# Mutating a minibinder against an Actinomyces DUF1795 protein

The target is a DUF1795 domain-containing protein from Actinomyces.

Target sequence: MSTRFRNTLAVFVLTGSLALAGCGSDSKEAKETSTPGTSTSQQAQGETTSAAPDAKTSAAPDAKTSTAPDPKTSAAQGTTVPDGYKEVTAPTAKITFAVPQDWENLGELSDSQLEELASNVDQSVDQIKTLLAQLDLFVMAQAPDEAGITPNLNVAKQTVPTSVVPDQKTVESLLQKQNATLDSYETVETANGQGVRSAYTLTQAGKTIKGVMLILPNAQKAFTVIYISGSTAEEVKGFADVVVQTAH

Starting binder: DRDRDRDRDRDRRERREYLLLLLEILLAQMENSRRLIEMFFDDGDYDDDDDGFDFEEFRESLRRRRRR

Backbone model:
Amino acid sequence: MSTRFRNTLAVFVLTGSLALAGCGSDSKEAKETSTPGTSTSQQAQGETTSAAPDAKTSAAPDAKTSTAPDPKTSAAQGTTVPDGYKEVTAPTAKITFAVPQDWENLGELSDSQLEELASNVDQSVDQIKTLLAQLDLFVMAQAPDEAGITPNLNVAKQTVPTSVVPDQKTVESLLQKQNATLDSYETVETANGQGVRSAYTLTQAGKTIKGVMLILPNAQKAFTVIYISGSTAEEVKGFADVVVQTAH
Amino acid sequence: DRDRDRDRDRDRRERREYLLLLLEILLAQMENSRRLIEMFFDDGDYDDDDDGFDFEEFRESLRRRRRR
């Protein structure tokens, strides 16, 4: 009875406990990381999966029952989840990719968690719900990094039903409207086809945020918009690399 | 006891500041997504009803709260 009095103190630090949709985020994670043995992103794979040959597997893909089709491309890009990562899905935008295993999904907050969040920022629960409803997926790390930004990712609900990605000039102009600077622009390949990765720097509330905007096709060839934010370009590039490699 | 109260107050303030920064980042990203969508639909077929969410009104609400 009395023993739970101080356990709650360890939880209220701004360590991402507010994103406690999972609540099992304490030390169990260290052991969980040791169990993601499903991460075989590049190891000895190969012939048994039979999907290696683009030609053969492609030839039987409709069967999809077992043969993950061209999926060796997927295994190189899309289906093998790295150690320490998990798959997440944006249900309306219909894209799946991997994020760090310990990131929490803020779209699954309970009513009491929403009330706490709303109270912390002096907003009504309805305002918070309406804001979060603009996102199809919102996941974040449980604690700020050393520079004080909590790495996070979101997916917009709206997709763009077009085969044309915006060019660098267009992306730069868009970012300038938000007082952000385009740092790099490149095309990337995913299991669903070609997309765009744009790295940028945003200043918000006196802080410098590094971001990546990914425009990636889903399986229906509609473009999805994915944002990744963090403190350093290396950090967000690392997360973006995994999203691109695992998107499907 | 008094130390515990100060720690609790500091933690609330830090949590509030962190959450407000998070919301500002999200608002900027959501506005960019809307602008990106608008670029591909120059005749407004992206559904002008975009939910009616007013990002500027929400931002103004946050500014009012931060002064407290």

However plausible they look, all structures and binding effects here are computed, not measured.

## 1. L22R+S33K+L36F

In the starting binder, our first parent sequence, L22 rests on target F138 and M140, S33 hydrogen-bonds to target Y227, and L36 meets target P166, L174 and I215. For this variant, predicted affinity declines sharply. No reliable pose emerges, perhaps because the larger side chains crowd the interface or bury charge.

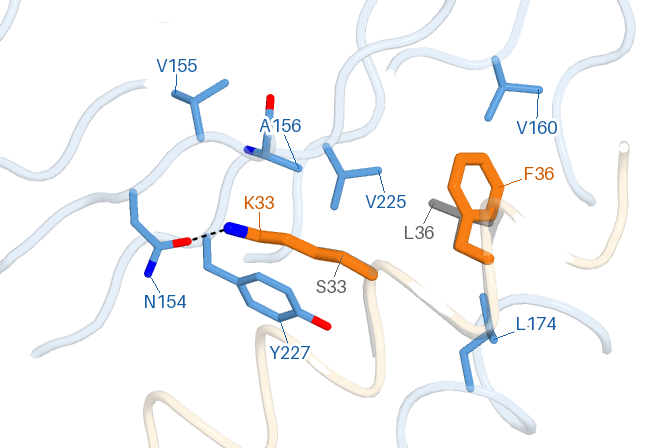
L36F and S33K near target L174 and Y227, with old side chains gray, new ones orange and target residues blue. In every panel, a dashed line is a polar contact in that particular model; only those that persist from model to model count as bonds in the text.

## 2. E24H+I25P+R35K+F40E

Binder E24 touches target Q204, I25 touches I209, R35 meets L174 and K177, and F40 covers the target's V160–P166 loop. The predicted outcome is a large loss of affinity, with no dependable pose. Proline may disrupt the binder's first helix, and glutamate probably suits that largely nonpolar loop poorly.

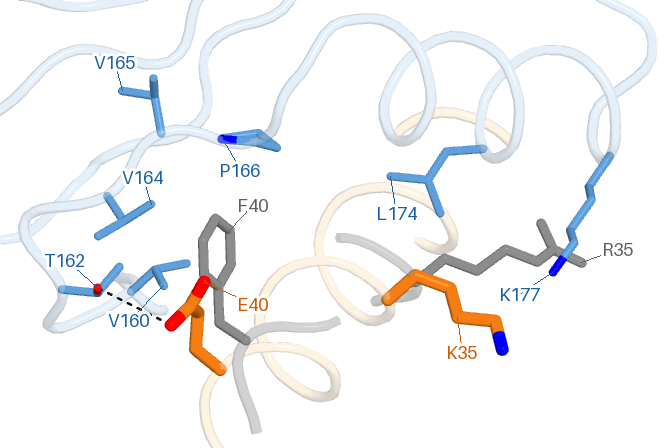
F40E and R35K beside target V160, P166 and K177.

## 3. L21N+I25W+M30L

Binder L21 and I25 lie against target Q204, K207 and I209, while M30 contacts target L131, Q134 and L135. This candidate is expected to bind more weakly than the parent sequence. Its placement is uncertain, so crowding by tryptophan is only a guess.

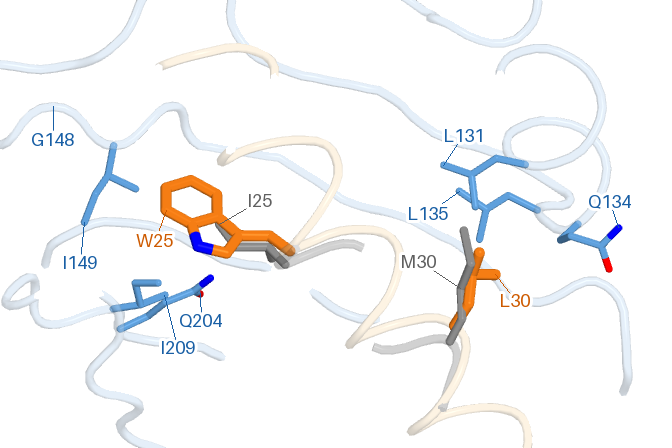
I25W and M30L with target I209, L131 and L135.

## 4. E24Y+M30V+R59A

Binder E24 meets target Q204, M30 sits on the target's L131 patch, and R59 has no steady partner. The computed binding call is a large loss. The pose is unresolved, though valine may lack methionine's reach and favors helices less.

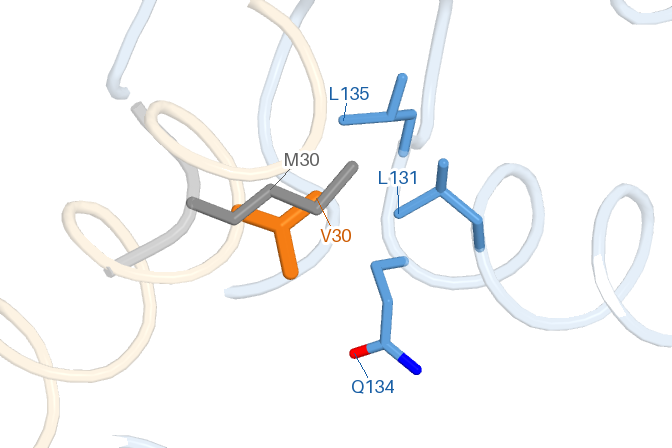
M30V facing target L131, Q134 and L135.

## 5. Y18L+N32H+F40P+L62F

Binder Y18 contacts target M140 and T150, and N32 contacts target L174, Q178 and Y227. F40 and L62 meet the target's V160 loop and Q123, respectively. Once these mutations are in, predicted affinity is much lower. No convincing pose forms; trading an aromatic ring for helix-breaking proline is one possible cause.

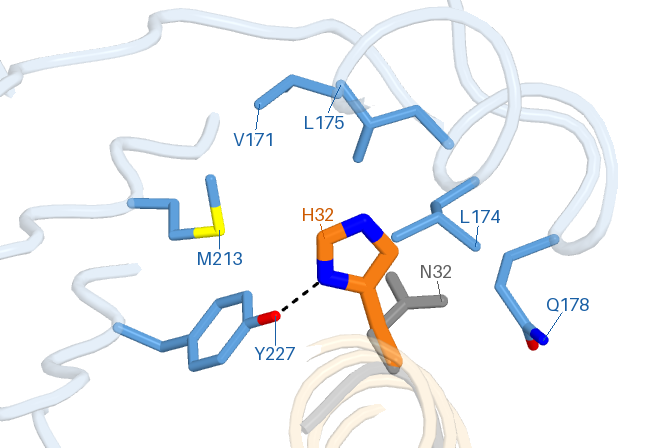
N32H among target L174, Q178 and Y227.

## 6. R15I+I25V+M39L

Binder R15, I25 and M39 touch target L14, I209 and T170, respectively. With these mutations included, the binder is predicted to track the parent sequence closely. The replacements graze target N120 and reach L202 and L174, apparently an even trade. The starting binder remains the parent sequence.

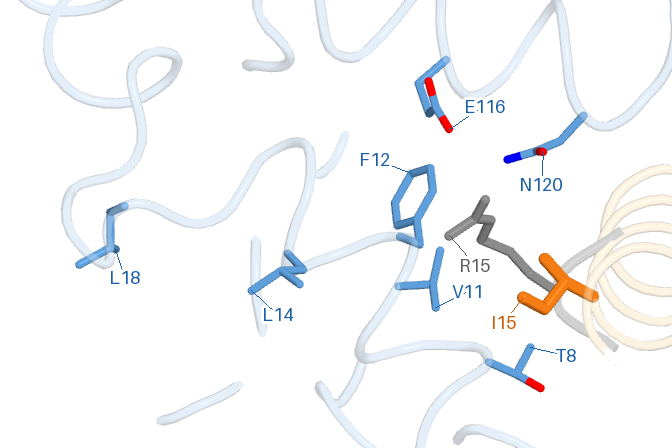
R15I near target L14 and N120.

## 7. E14R+L22M+R35V

Binder E14 has no stable contact, L22 rests on target F138 and M140, and R35 on target L174 and K177. For this variant, modelled affinity declines. M22 adds target N152, but V35 loses K177, and the pose shifts. That movement may contribute, though no single mutation can be blamed.

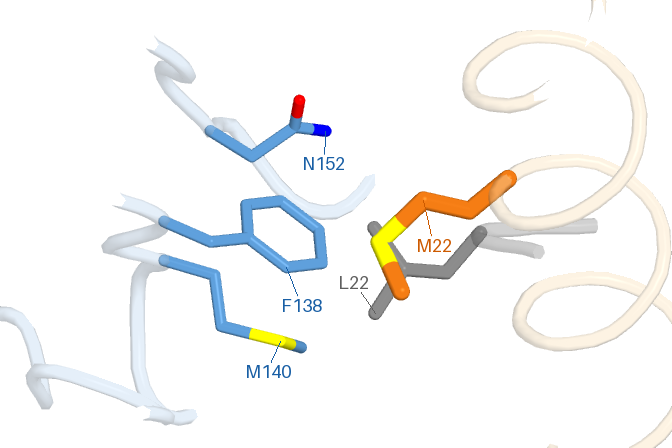
L22M against target F138, M140 and N152.

## 8. R16I+E24N+F41W

Binder R16 forms a salt bridge with target D122 and a hydrogen bond to N120's backbone. E24 touches target Q204, and F41 target V160 and P161. The prediction is a large loss of affinity. Losing the salt bridge might matter, but there is no trustworthy pose to check.

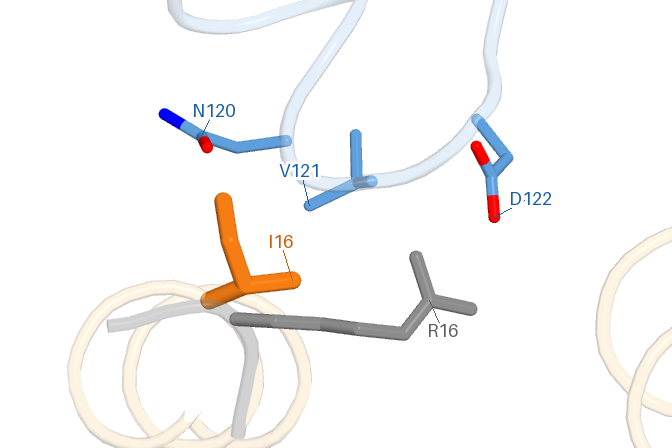
R16I, laid onto the earlier design's pose, near target N120, V121 and D122.

## 9. Y18R+S33T+D50F

Binder Y18 contacts target M140 and T150, S33 makes a backbone hydrogen bond with target Y227, and loop residue D50 has no regular partner. This candidate is predicted to bind more strongly, and becomes the parent sequence.

R18 now lies against target P144, T33 adds target V225 and another hydrogen bond to Y227, and F50 reaches target Q134. Threonine keeps serine's hydroxyl while adding a methyl for packing, which may help, although the three effects cannot be separated.

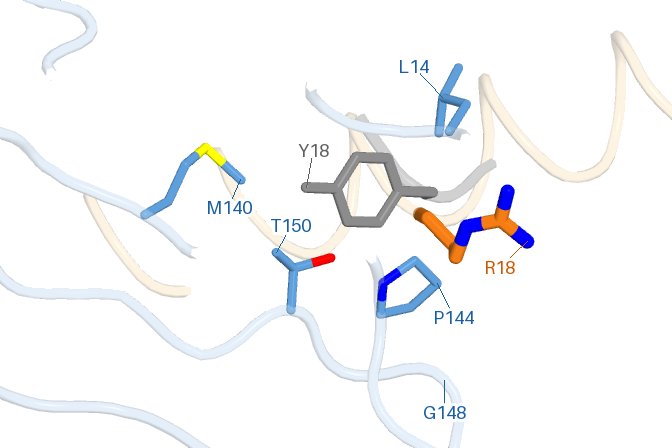
Y18R with target M140, P144 and T150.

## 10. R15V+L26V+F50R

Binder R15, L26 and F50 touch target L14, F138 and Q134, respectively. The computed call is no change, so the parent sequence stays. V15 skims target T15, V26 retains F138, and R50 has no lasting contact, suggesting that the ring at 50 is dispensable.

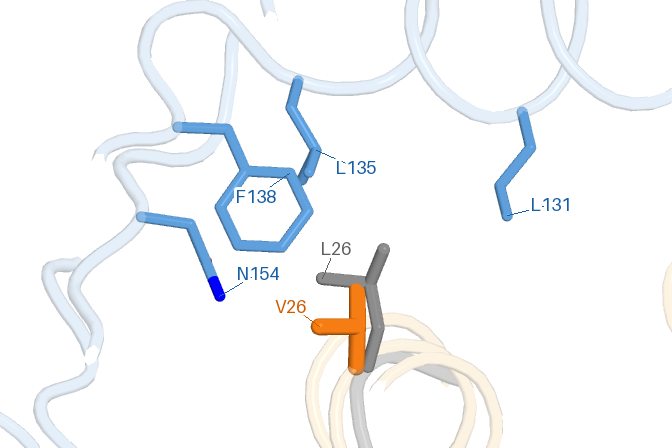
L26V beside target L135 and F138.

## 11. R16P+L20V+N32Y

Binder R16 and L20 meet target N120 and V121, while N32 touches target L174 and hydrogen-bonds to Y227. With these mutations in place, expected affinity is unchanged, and none is kept. Y32 adds target L175, Q178 and Y200, but losses elsewhere, at target V225 and P166, may offset that.

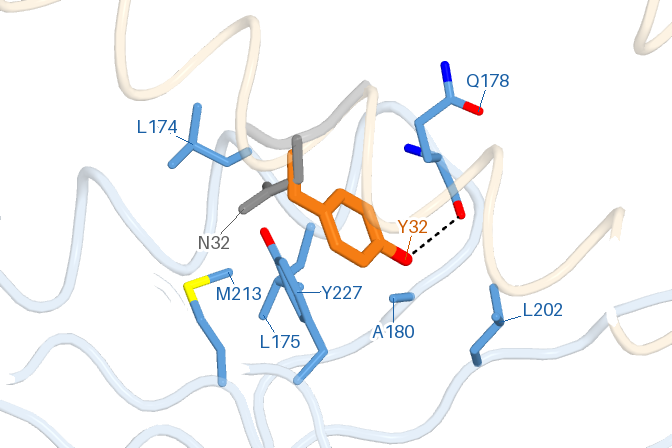
N32Y near target L175, Q178 and Y227, with the old binder laid onto the new pose.

## 12. L19F+N32M+R59Y

Binder L19 contacts target L14, L117 and N120, N32 meets target L174 and Y227, and R59 brushes target Q178. Carrying these mutations, the binder is predicted to match the parent sequence, which stays. F19 reaches target V121 and M140. M32 gains target L175 and Q178 but gives up the Y227 hydrogen bond, so the changes may cancel.

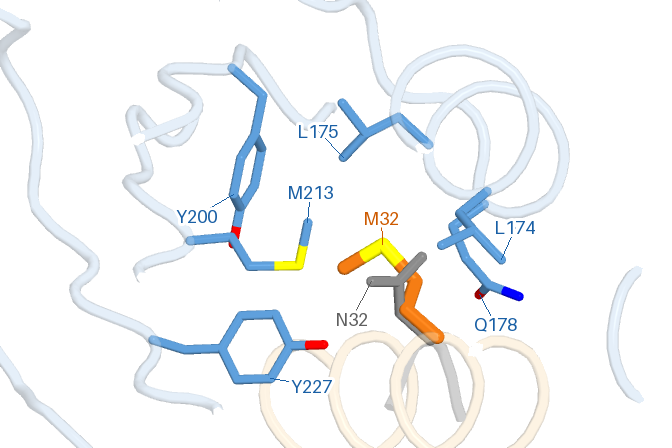
N32M among target L174, L175, Q178 and Y227.

## 13. R16K+L19F+F40Y

Binder R16 and L19 both touch target N120, and F40 covers the target's V160 loop. For this variant, predicted affinity holds steady, and nothing carries forward. Y40 hydrogen-bonds to the backbone of target V164, perhaps balanced by contacts lost at target Q123, Q127 and Q134.

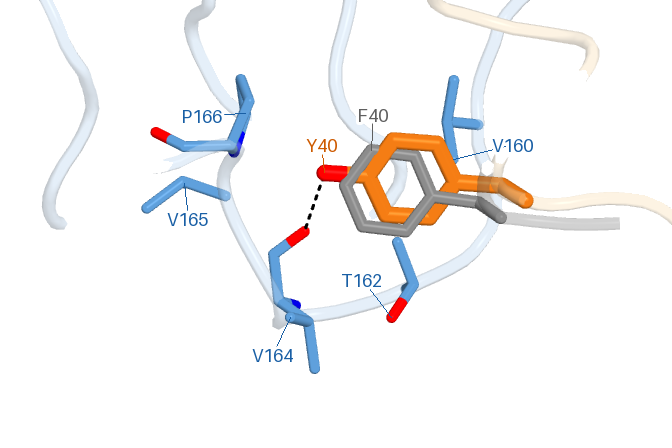
F40Y beside target V160, T162 and V164.

## 14. L19F+E31M+F40Y+F53Y

Binder L19 sits by target L117, E31 by Q178, F40 by the V160 loop, and F53 by T130 and L131. The predicted outcome is no change in affinity, leaving the parent sequence in place. M31 only grazes target Q178. Y40 again bonds to target V164, so that bond apparently does not guarantee a gain.

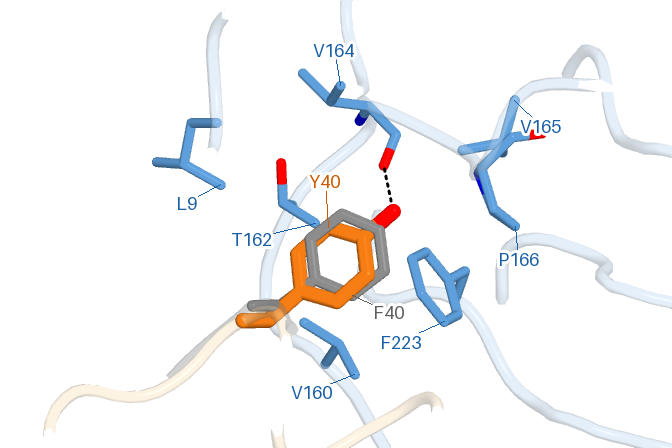
F40Y with target L9, V160 and V164.

## 15. N32M+R35D+F58E

Binder N32 contacts target L174 and Y227, R35 lies against target L174 and K177, and F58 meets target Q127 and L131. This candidate is expected to bind more strongly, and takes over as the parent sequence.

M32 nestles among target L174, L175, Q178 and Y227, D35 forms a salt bridge with target K177, and E58 makes little contact. Replacing a positive charge with a negative one beside lysine is an attractive explanation, especially as candidate 12 carried N32M without a gain, but R35D is never tested alone.

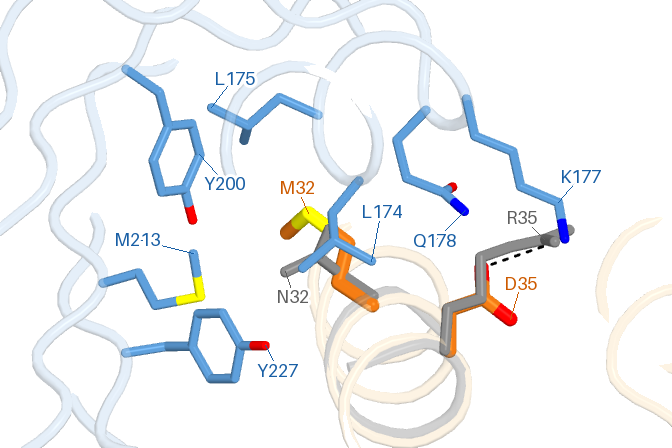
N32M and R35D facing target L174, K177 and Y227.

## 16. R16K+E31M+F40Y+R65A

Binder R16 and R65 engage target D122, E31 hydrogen-bonds to target Q178, and F40 touches target V160 and T162. With these mutations included, the binder is predicted to outbind the parent sequence, and all are kept.

K16 preserves the salt bridge to target D122, M31 leans on Q178, Y40 bonds to V164's backbone, and A65 makes only glancing contact. The first three mutations appeared in neutral candidates, so the gain may depend on R65A, the combination or the updated parent sequence.

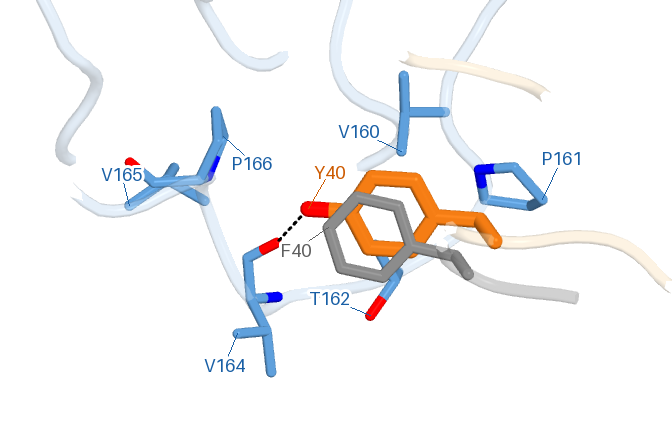
F40Y against target V160, T162 and V164.

## What this target wants

Candidate 16 is the best design, with predicted binding far better than at the start.

Final binder: DRDRDRDRDRDRRERKERLLLLLEILLAQMMMTRDLIEMYFDDGDYDDDFDGFDFEEERESLRRARRR

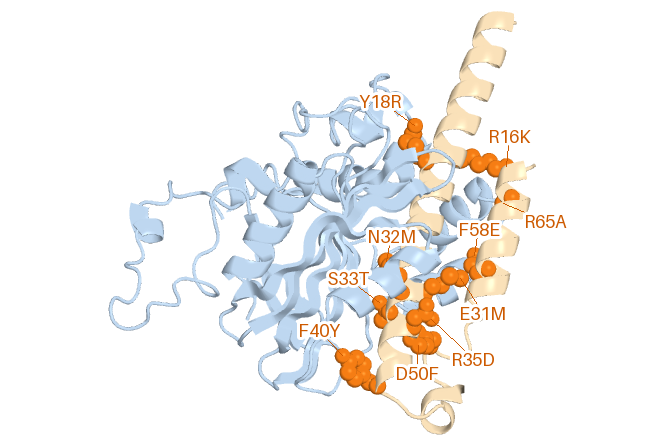
The final complex, with the target pale blue, the binder pale orange and side chains that differ from the start as orange spheres.

The predictions favor a long first helix with a nonpolar face. Binder L19, L22, L26 and M30 cover target V121, M140, F138 and L131, while I25 meets target I209, and M32 and L36 flank target L174. Within that face, binder Q29, never mutated, hydrogen-bonds to target N154, Y200 and S229, and the small, polar T33 bonds to target Y227.

Around this core, the favored combination places a positive residue at binder position 16 for target D122, a negative one at 35 for target K177, and an aromatic ring at 40 for the target's V160 loop. Binder positions 15, 19, 32 and 50 appear tolerant, and even proline at 16 occurs in a neutral candidate.

The predictions disfavor candidates with proline at binder position 25 or 40, tryptophan at 25, charge at 22, 33 or 40, or branched replacements for M30. Because every mutation came with others, these warnings remain inferences.